Substitutions in a minibinder against an Enterobacterales MFS transporter

A tryptophan on a target helix marks this site, alongside several histidines and a set of largely hydrophobic strands. The target is an MFS transporter from Enterobacterales, possibly a single domain of it, and the binder is a helical minibinder of 90 residues.

Target sequence: MSNHWPEPLVNTPVENDRGPVMIQVEYRIREQDRPQFLHTLLMLERARRRDGAYAWGITEHTGDPECIMEWFLVESWAEHLRQHQRVSHADADLQQEALRFHIGPEKPVVHHFLSLDRHQVKH

Starting binder sequence: SEREREIEKALKRLEAAVLKFALGKISRRALEKVIFHAADKLAPSSDEEGAKKRLRRIFRKALKKTDDPKVIKVLEEAYQFLIYVLEGGV

Computed backbone of the complex, before any changes:
Amino acid sequence: MSNHWPEPLVNTPVENDRGPVMIQVEYRIREQDRPQFLHTLLMLERARRRDGAYAWGITEHTGDPECIMEWFLVESWAEHLRQHQRVSHADADLQQEALRFHIGPEKPVVHHFLSLDRHQVKH
Amino acid sequence: SEREREIEKALKRLEAAVLKFALGKISRRALEKVIFHAADKLAPSSDEEGAKKRLRRIFRKALKKTDDPKVIKVLEEAYQFLIYVLEGGV
Repeated sequence: MSNHWPEPLVNTPVENDRGPVMIQVEYRIREQDRPQFLHTLLMLERARRRDGAYAWGITEHTGDPECIMEWFLVESWAEHLRQHQRVSHADADLQQEALRFHIGPEKPVVHHFLSLDRHQVKH
Repeated sequence: SEREREIEKALKRLEAAVLKFALGKISRRALEKVIFHAADKLAPSSDEEGAKKRLRRIFRKALKKTDDPKVIKVLEEAYQFLIYVLEGGV
């Protein structure tokens, strides 16, 4: 009678690994520094992908030429938490180099967005 | 300062959520929201070493409340992620 349970062993892995997580980093960059900054970000893209990012991009704000946003997607929360385990000294140096271009005094604004799913909707 | 107040609020919220998760009182998804909110607030911290010391205290306290390996793994990964954020990660 109770054999309608379609996936008794996999429901927890789906909840634990539900993705993507979207990360957005907002930089302020002087226009004269754009070419060097973008070169640094392209090297950082490789580090992001090595660490699990499967989509990556950079955008400019339509109303503020100094505002550049880096965005990327990782498959799951668990994968993003483990990102630090793959960061090399060279990758950390790239992050610091990107930060040096940013107009301070505060570090770039970072936002993390979690995917919504049907478990967030009440019936 | 206002920034320091926001960081303190985020750390207090983090401490409560981490403890509740260790005790099985909130879901993993509820914890995830608090972890990422803390990450967003901690990223511009000017007192990196003080924040790291506070994070160590928070997570050690919560880890004492559980023997569940799955809970321990989540808490340890969350701790290491927040340290990485303080060091400039995202």

At the start, binder helix 2 runs past target Trp77, Leu114 and His112, while helix 4 lies against the target helix bearing His80, Leu81 and His84. The binder's last residue, Val90, rests on the strands. All structures and changes in binding are computed predictions, and none is confirmed by measurement. Each round makes substitutions in the template, the best binder so far, and is compared with it.

Round 1. Glu77→Asp + Gln80→Gly is strongly favored by the calculation and becomes the template. Both positions lie in helix 4. The shorter Asp77 still rests against target Leu81 and Arg82 and adds a hydrogen bond to Gln85, while Gly80 gives up most of the glutamine's contact with target His84. Binder Phe36 also reaches target Leu81. Smaller side chains may let the helices settle closer, though neither substitution is tested alone.

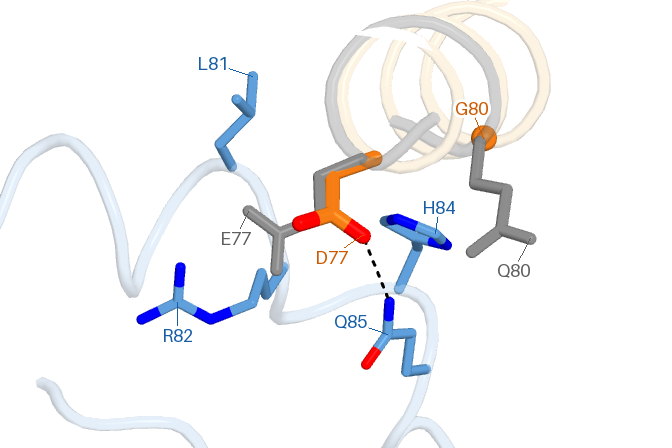
Glu77→Asp + Gln80→Gly beside target Leu81, Arg82, His84 and Gln85, with old side chains gray, new ones orange and target residues blue. Here and below, any dashes link polar atoms that lie close in one sampled model; only those that persist from model to model count as bonds in the text.

Round 2. With Phe36→His + Lys73→Tyr, predicted affinity falls sharply, and the template stays. Phe36, in helix 2, nestles among target Trp77, His80, Leu81, His112 and Leu114, while Lys73, in helix 4, sits near the similarly charged target Arg82. The variant cannot be placed reliably, so its contacts are unknown. A polar imidazole may be a poor replacement for an enclosed phenyl ring.

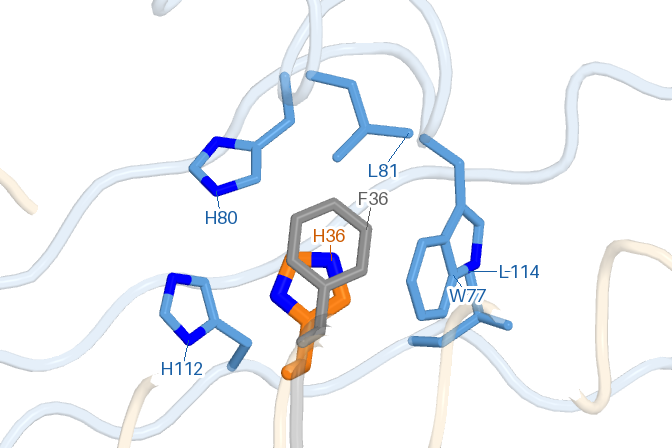
Phe36→His with target Trp77, His80, Leu81, His112 and Leu114.

Round 3. Arg28→His + Phe36→Val is predicted to impair binding and is dropped. In helix 2, His28 removes a positive charge near target Arg82 but only grazes Asn16. Val36 keeps target Trp77, His112 and Leu114 and loses His80 and Leu81, suggesting that this position needs reach as well as hydrophobicity.

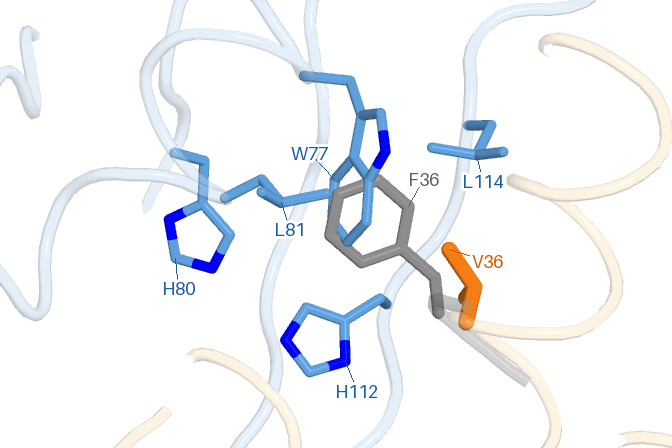
Phe36→Val with target Trp77, His80, Leu81, His112 and Leu114.

Round 4. Arg29→His + Val90→His leaves predicted affinity about the same, so the template is retained. In helix 2, His29 relieves a like-charge pairing with target Arg18, touches Trp77 and hydrogen-bonds to the Asn16 backbone. His90 trades packing against target Ile23 and Phe72 for a hydrogen bond to Arg48, keeping Val25 and Val110. The gains and losses may cancel.

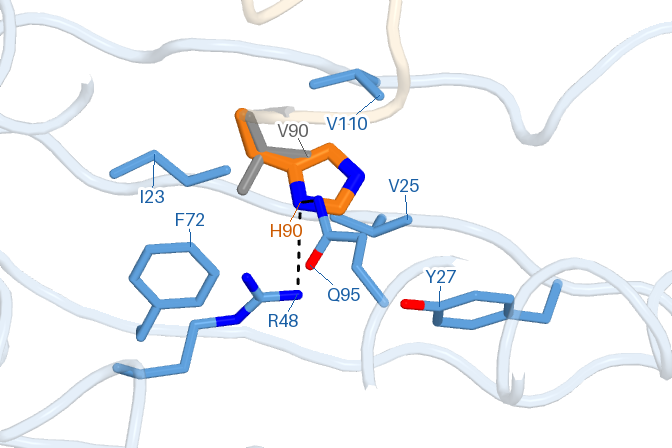
Val90→His with target Ile23, Val25, Arg48, Phe72 and Val110.

Round 5. Phe36→Leu + Val90→Asn is strongly disfavored by the calculation and is discarded. Of the phenylalanine's partners, Leu36 retains only target His112. Asn90 keeps its backbone hydrogen bonds but no longer lies against target Ile23, Val25, Phe72 or Val110. Both hydrophobic patches erode together, so the cost cannot be divided between them.

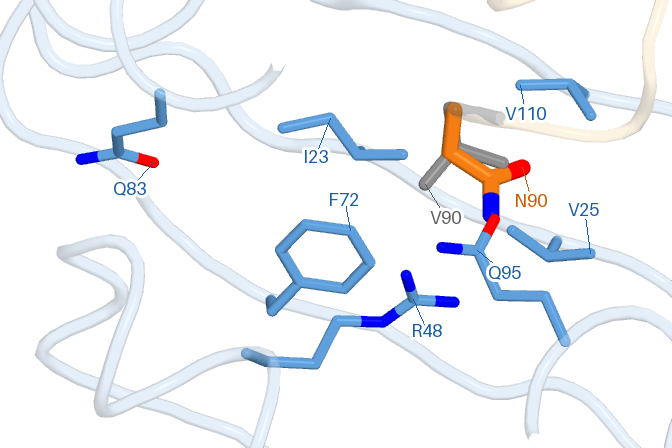
Val90→Asn with target Ile23, Val25, Phe72 and Val110.

Round 6. For Asp40→His + Val90→Gln, predicted affinity falls steeply, and the template stands. Asp40, in helix 2, lies against target Val110 and His111 and hydrogen-bonds to both the backbone and side chain of His112. No dependable complex emerges for the variant. Removing that carboxylate and putting an amide in Val90's hydrophobic surroundings are both plausible causes.

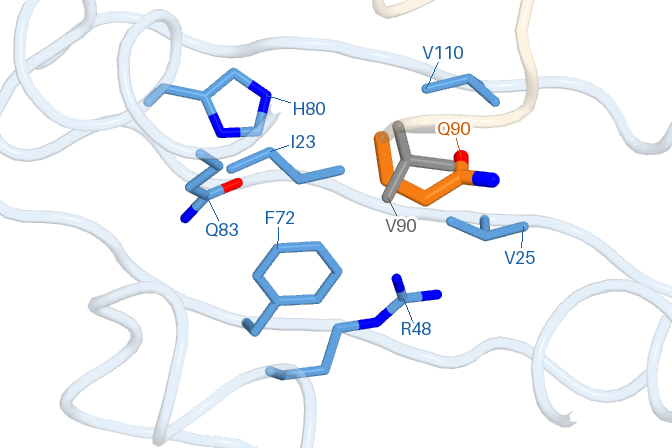
Val90→Gln with target Ile23, Val25, Phe72 and Val110.

Round 7. Ile35→Leu + Gly80→Ala is predicted to impair binding and is not kept. Residue 35, in helix 2, switches from target Leu81 to Trp77, and Ala80 only brushes target Leu81. The whole binder shifts, taking its Phe36 away from target His80 and Leu81 and its Asp77 away from target Arg82. Even conservative substitutions can apparently unseat neighboring contacts.

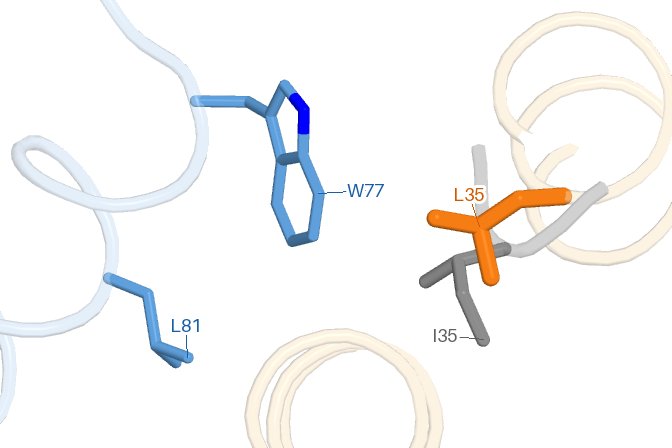
Ile35→Leu with target Trp77 and Leu81.

Round 8. Arg29→Glu + Phe81→Asp is heavily disfavored by the calculation and is set aside. In the template, Arg29 adjoins target Arg18, and Phe81 of helix 4 covers target His80 and Leu81. The variant's placement is too uncertain to interpret. Glutamate should suit a neighboring arginine, so the likelier liability is the charge of Asp81 against a partly nonpolar surface.

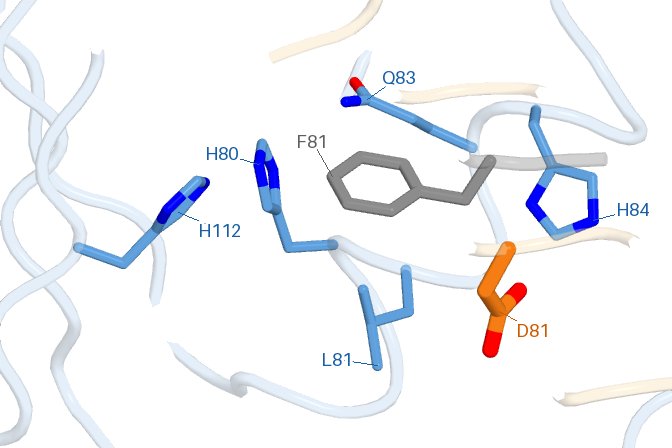
Phe81→Asp with target His80, Leu81 and His84.

Round 9. With Pro44→Gln + Arg60→Lys, predicted affinity rises, and both substitutions enter the template. Pro44, at the end of helix 2, scarcely meets the target. Gln44 lies along target Lys107 and hydrogen-bonds to the backbone of Lys107 and Pro108. The backbone of binder Ser45 also bonds to Lys107, while that of binder Leu86 lets go. Residue 60, in helix 3, has no consistent target contact in either form, which points to Gln44 without isolating it.

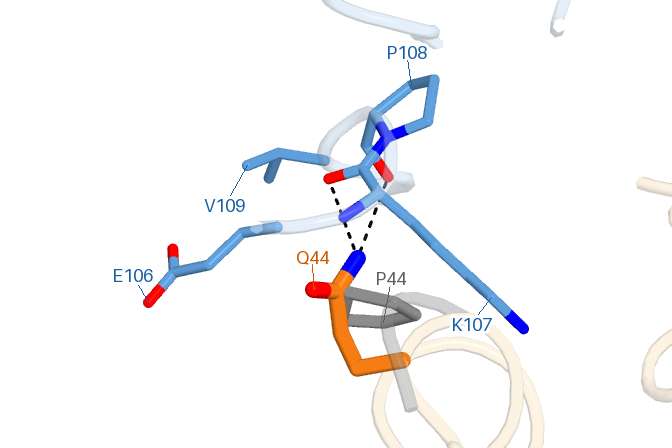
Pro44→Gln with target Glu106, Lys107, Pro108 and Val109.

Round 10. Gly80→Ser + Phe81→Tyr is disfavored by the calculation, leaving the template unchanged. Ser80 makes a backbone hydrogen bond to target His84, and Tyr81 keeps the ring's packing while adding a hydrogen bond to target His112. However, binder Asp77 loses its salt bridge to target Arg82, and binder Glu32 approaches target Asp17. The added bulk may cost more than the new bonds return.

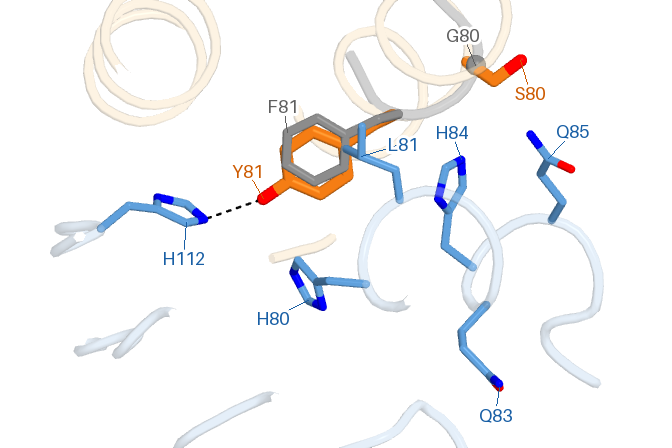
Gly80→Ser + Phe81→Tyr with target His80, Leu81, His84 and His112.

Round 11. After Gln44→Tyr + Tyr84→Thr, predicted affinity falls, and neither is kept. Tyr44 lies against target Leu99, Lys107, Pro108 and Val110 but lacks the glutamine's hydrogen bonds. In helix 4, Thr84 bonds to the target His84 backbone but loses the tyrosine's contacts with Gln83, Val87 and Gln95. The binder also moves, parting its Phe36 from target Leu81. Either substitution could be responsible.

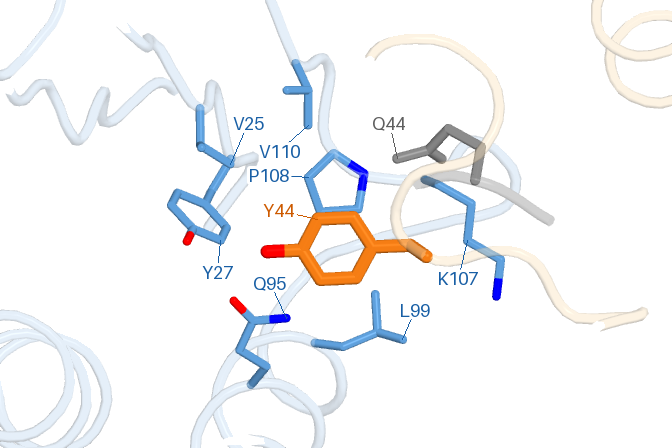
Gln44→Tyr with target Leu99, Lys107, Pro108 and Val110, the old binder superimposed on the new pose.

Round 12. Arg29→Asp + Phe36→Ile is predicted to impair binding, so the template remains. Asp29 turns the repulsion with target Arg18 into a salt bridge, though the hydrogen bond to the target Ser115 backbone disappears. Ile36, like valine before it, misses target His80 and Leu81. The repeated pattern suggests that a branched aliphatic side chain cannot span this pocket.

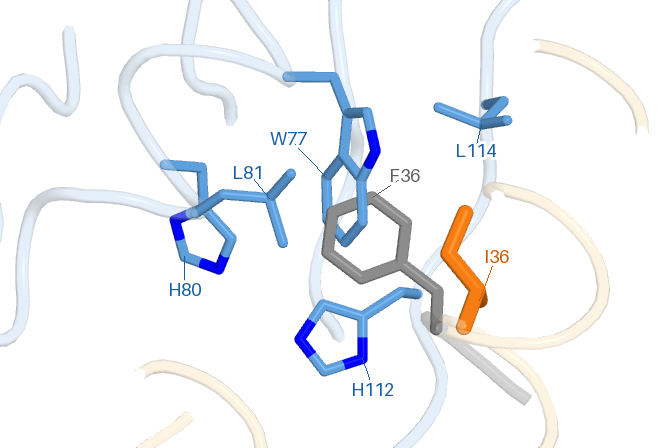
Phe36→Ile with target Trp77, His80, Leu81, His112 and Leu114.

Round 13. Arg28→Ala + Arg29→Ser is neither favored nor disfavored by the calculation and is not carried forward. Ala28 touches target Trp77 instead of Asn16. Ser29 hydrogen-bonds to target Arg18 instead of Ser115, and binder Glu32 gains a salt bridge to the same arginine. Both binder arginines appear dispensable, which casts more suspicion on the Phe36 substitutions in rounds 3 and 12.

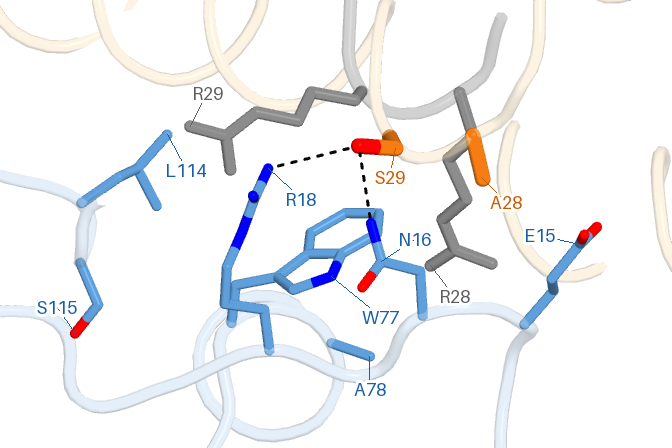
Arg28→Ala + Arg29→Ser with target Asn16, Arg18, Trp77 and Ser115.

Round 14. Glu32→Ile + Ala43→Phe is predicted to improve binding and gives the new template. Both lie in helix 2. Where Glu32 meets only target Trp77, Ile32 also reaches Leu81 and Leu114. Where Ala43 meets only target Val110, Phe43 adds Leu99, Lys107 and Pro108, along with a backbone hydrogen bond to Lys107. Wider nonpolar coverage on either side of binder Phe36 probably explains the gain, although each substitution's share is unknown.

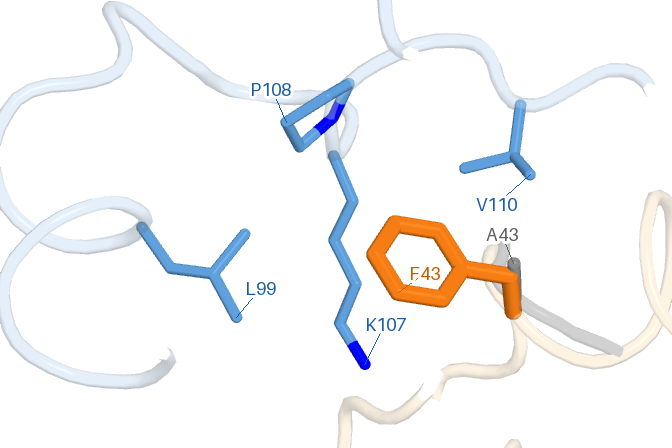
Ala43→Phe with target Leu99, Lys107, Pro108 and Val110.

Round 15. Phe36→Ile + Asp40→Ser brings a large fall in predicted affinity and is dropped. Ile36 holds only target His112 and Leu114, losing Val21, Trp77, His80 and Leu81. Ser40 skims target Val110 and makes none of the aspartate's hydrogen bonds to His112. The fall exceeds that seen with Ile36 in round 12, suggesting a role for Asp40, although the template and accompanying substitution both differ.

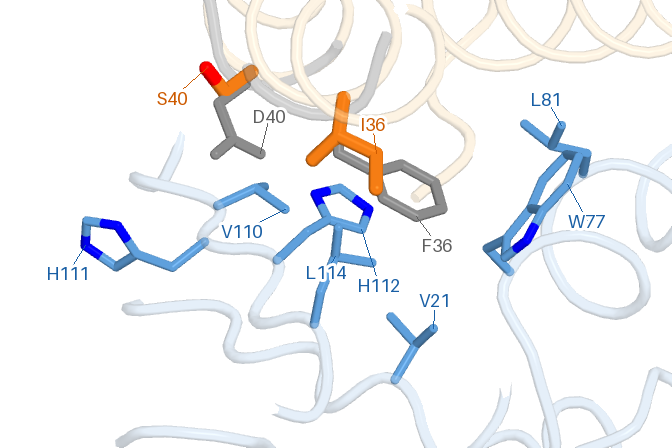
Phe36→Ile + Asp40→Ser with target Trp77, Leu81, Val110, His112 and Leu114.

Round 16. With Phe81→Gly + Glu87→Asp, predicted affinity is essentially unchanged, and the template stays. Gly81 loses nearly all of the ring's contact with the target helix, while Asp87, also in helix 4, preserves a backbone hydrogen bond to target Gln96. A new salt bridge from binder Glu48 to target Lys107 may compensate, but the contacts do not fully explain the tolerance. Loss of the ring alone thus seems unlikely to account for round 8.

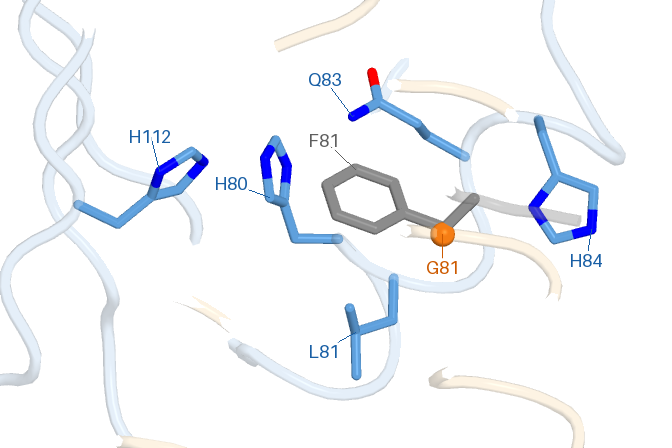
Phe81→Gly with target His80, Leu81 and His84.

Round 17. Arg28→Leu + Arg29→Leu is predicted to leave binding much as it is and is not adopted. Leu28 keeps target Trp77 and adds Asn16, while Leu29 leaves target Leu114 and Ser115 for Arg18. Binder Ile32 and Phe36 both lose target Leu114 without evident cost. Positions 28 and 29 again behave like a permissive edge of the interface.

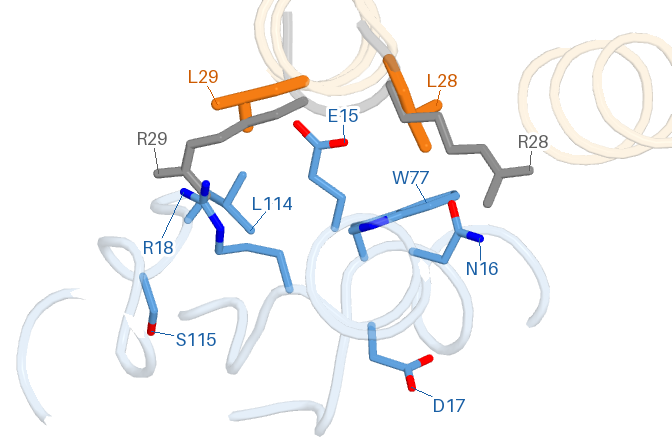
Arg28→Leu + Arg29→Leu with target Asn16, Arg18, Trp77, Leu114 and Ser115.

The best design overall is the template from round 14, carrying Glu32→Ile + Ala43→Phe + Pro44→Gln + Arg60→Lys + Glu77→Asp + Gln80→Gly. The calculation strongly favors it over the start, and its interface is modelled with confidence.

Final binder sequence: SEREREIEKALKRLEAAVLKFALGKISRRALIKVIFHAADKLFQSSDEEGAKKRLRRIFKKALKKTDDPKVIKVLEDAYGFLIYVLEGGV

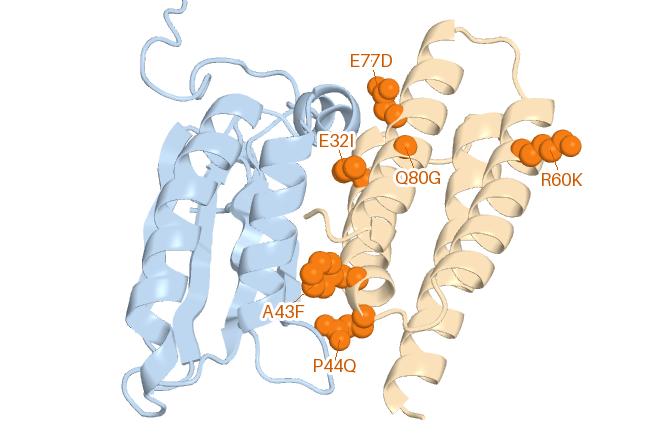
The final complex, with the target pale blue, the binder pale orange and side chains that differ from the start as orange spheres.

The predictions favor a binder whose helix 2 lays a hydrophobic strip across the site. At its center is Phe36, bridging target Trp77, His80 and Leu81 to the strand bearing His112 and Leu114. Every variant lacking it fares worse, though each carries a second substitution. Favored flanking residues are an aliphatic Ile32 beside target Trp77 and an aromatic Phe43 beside target Leu99 and Pro108. Polar side chains fit where they can bond to target backbone, as binder Asp40 does at His112 and binder Gln44 at Lys107 and Pro108.

On helix 4, the predictions favor a short acid at 77 near target Arg82, glycine at 80, and retention of the long Tyr84. Binder position 90 appears to need a side chain that packs against target Val25 and Val110, as valine and histidine do. Binder positions 28 and 29 accept varied chemistry, and 81 can do without its ring. Judging from paired substitutions, the changes to avoid are smaller or polar residues at 36, loss of the carboxylate at 40, added bulk at 80, an acid at 81 and amides at 90.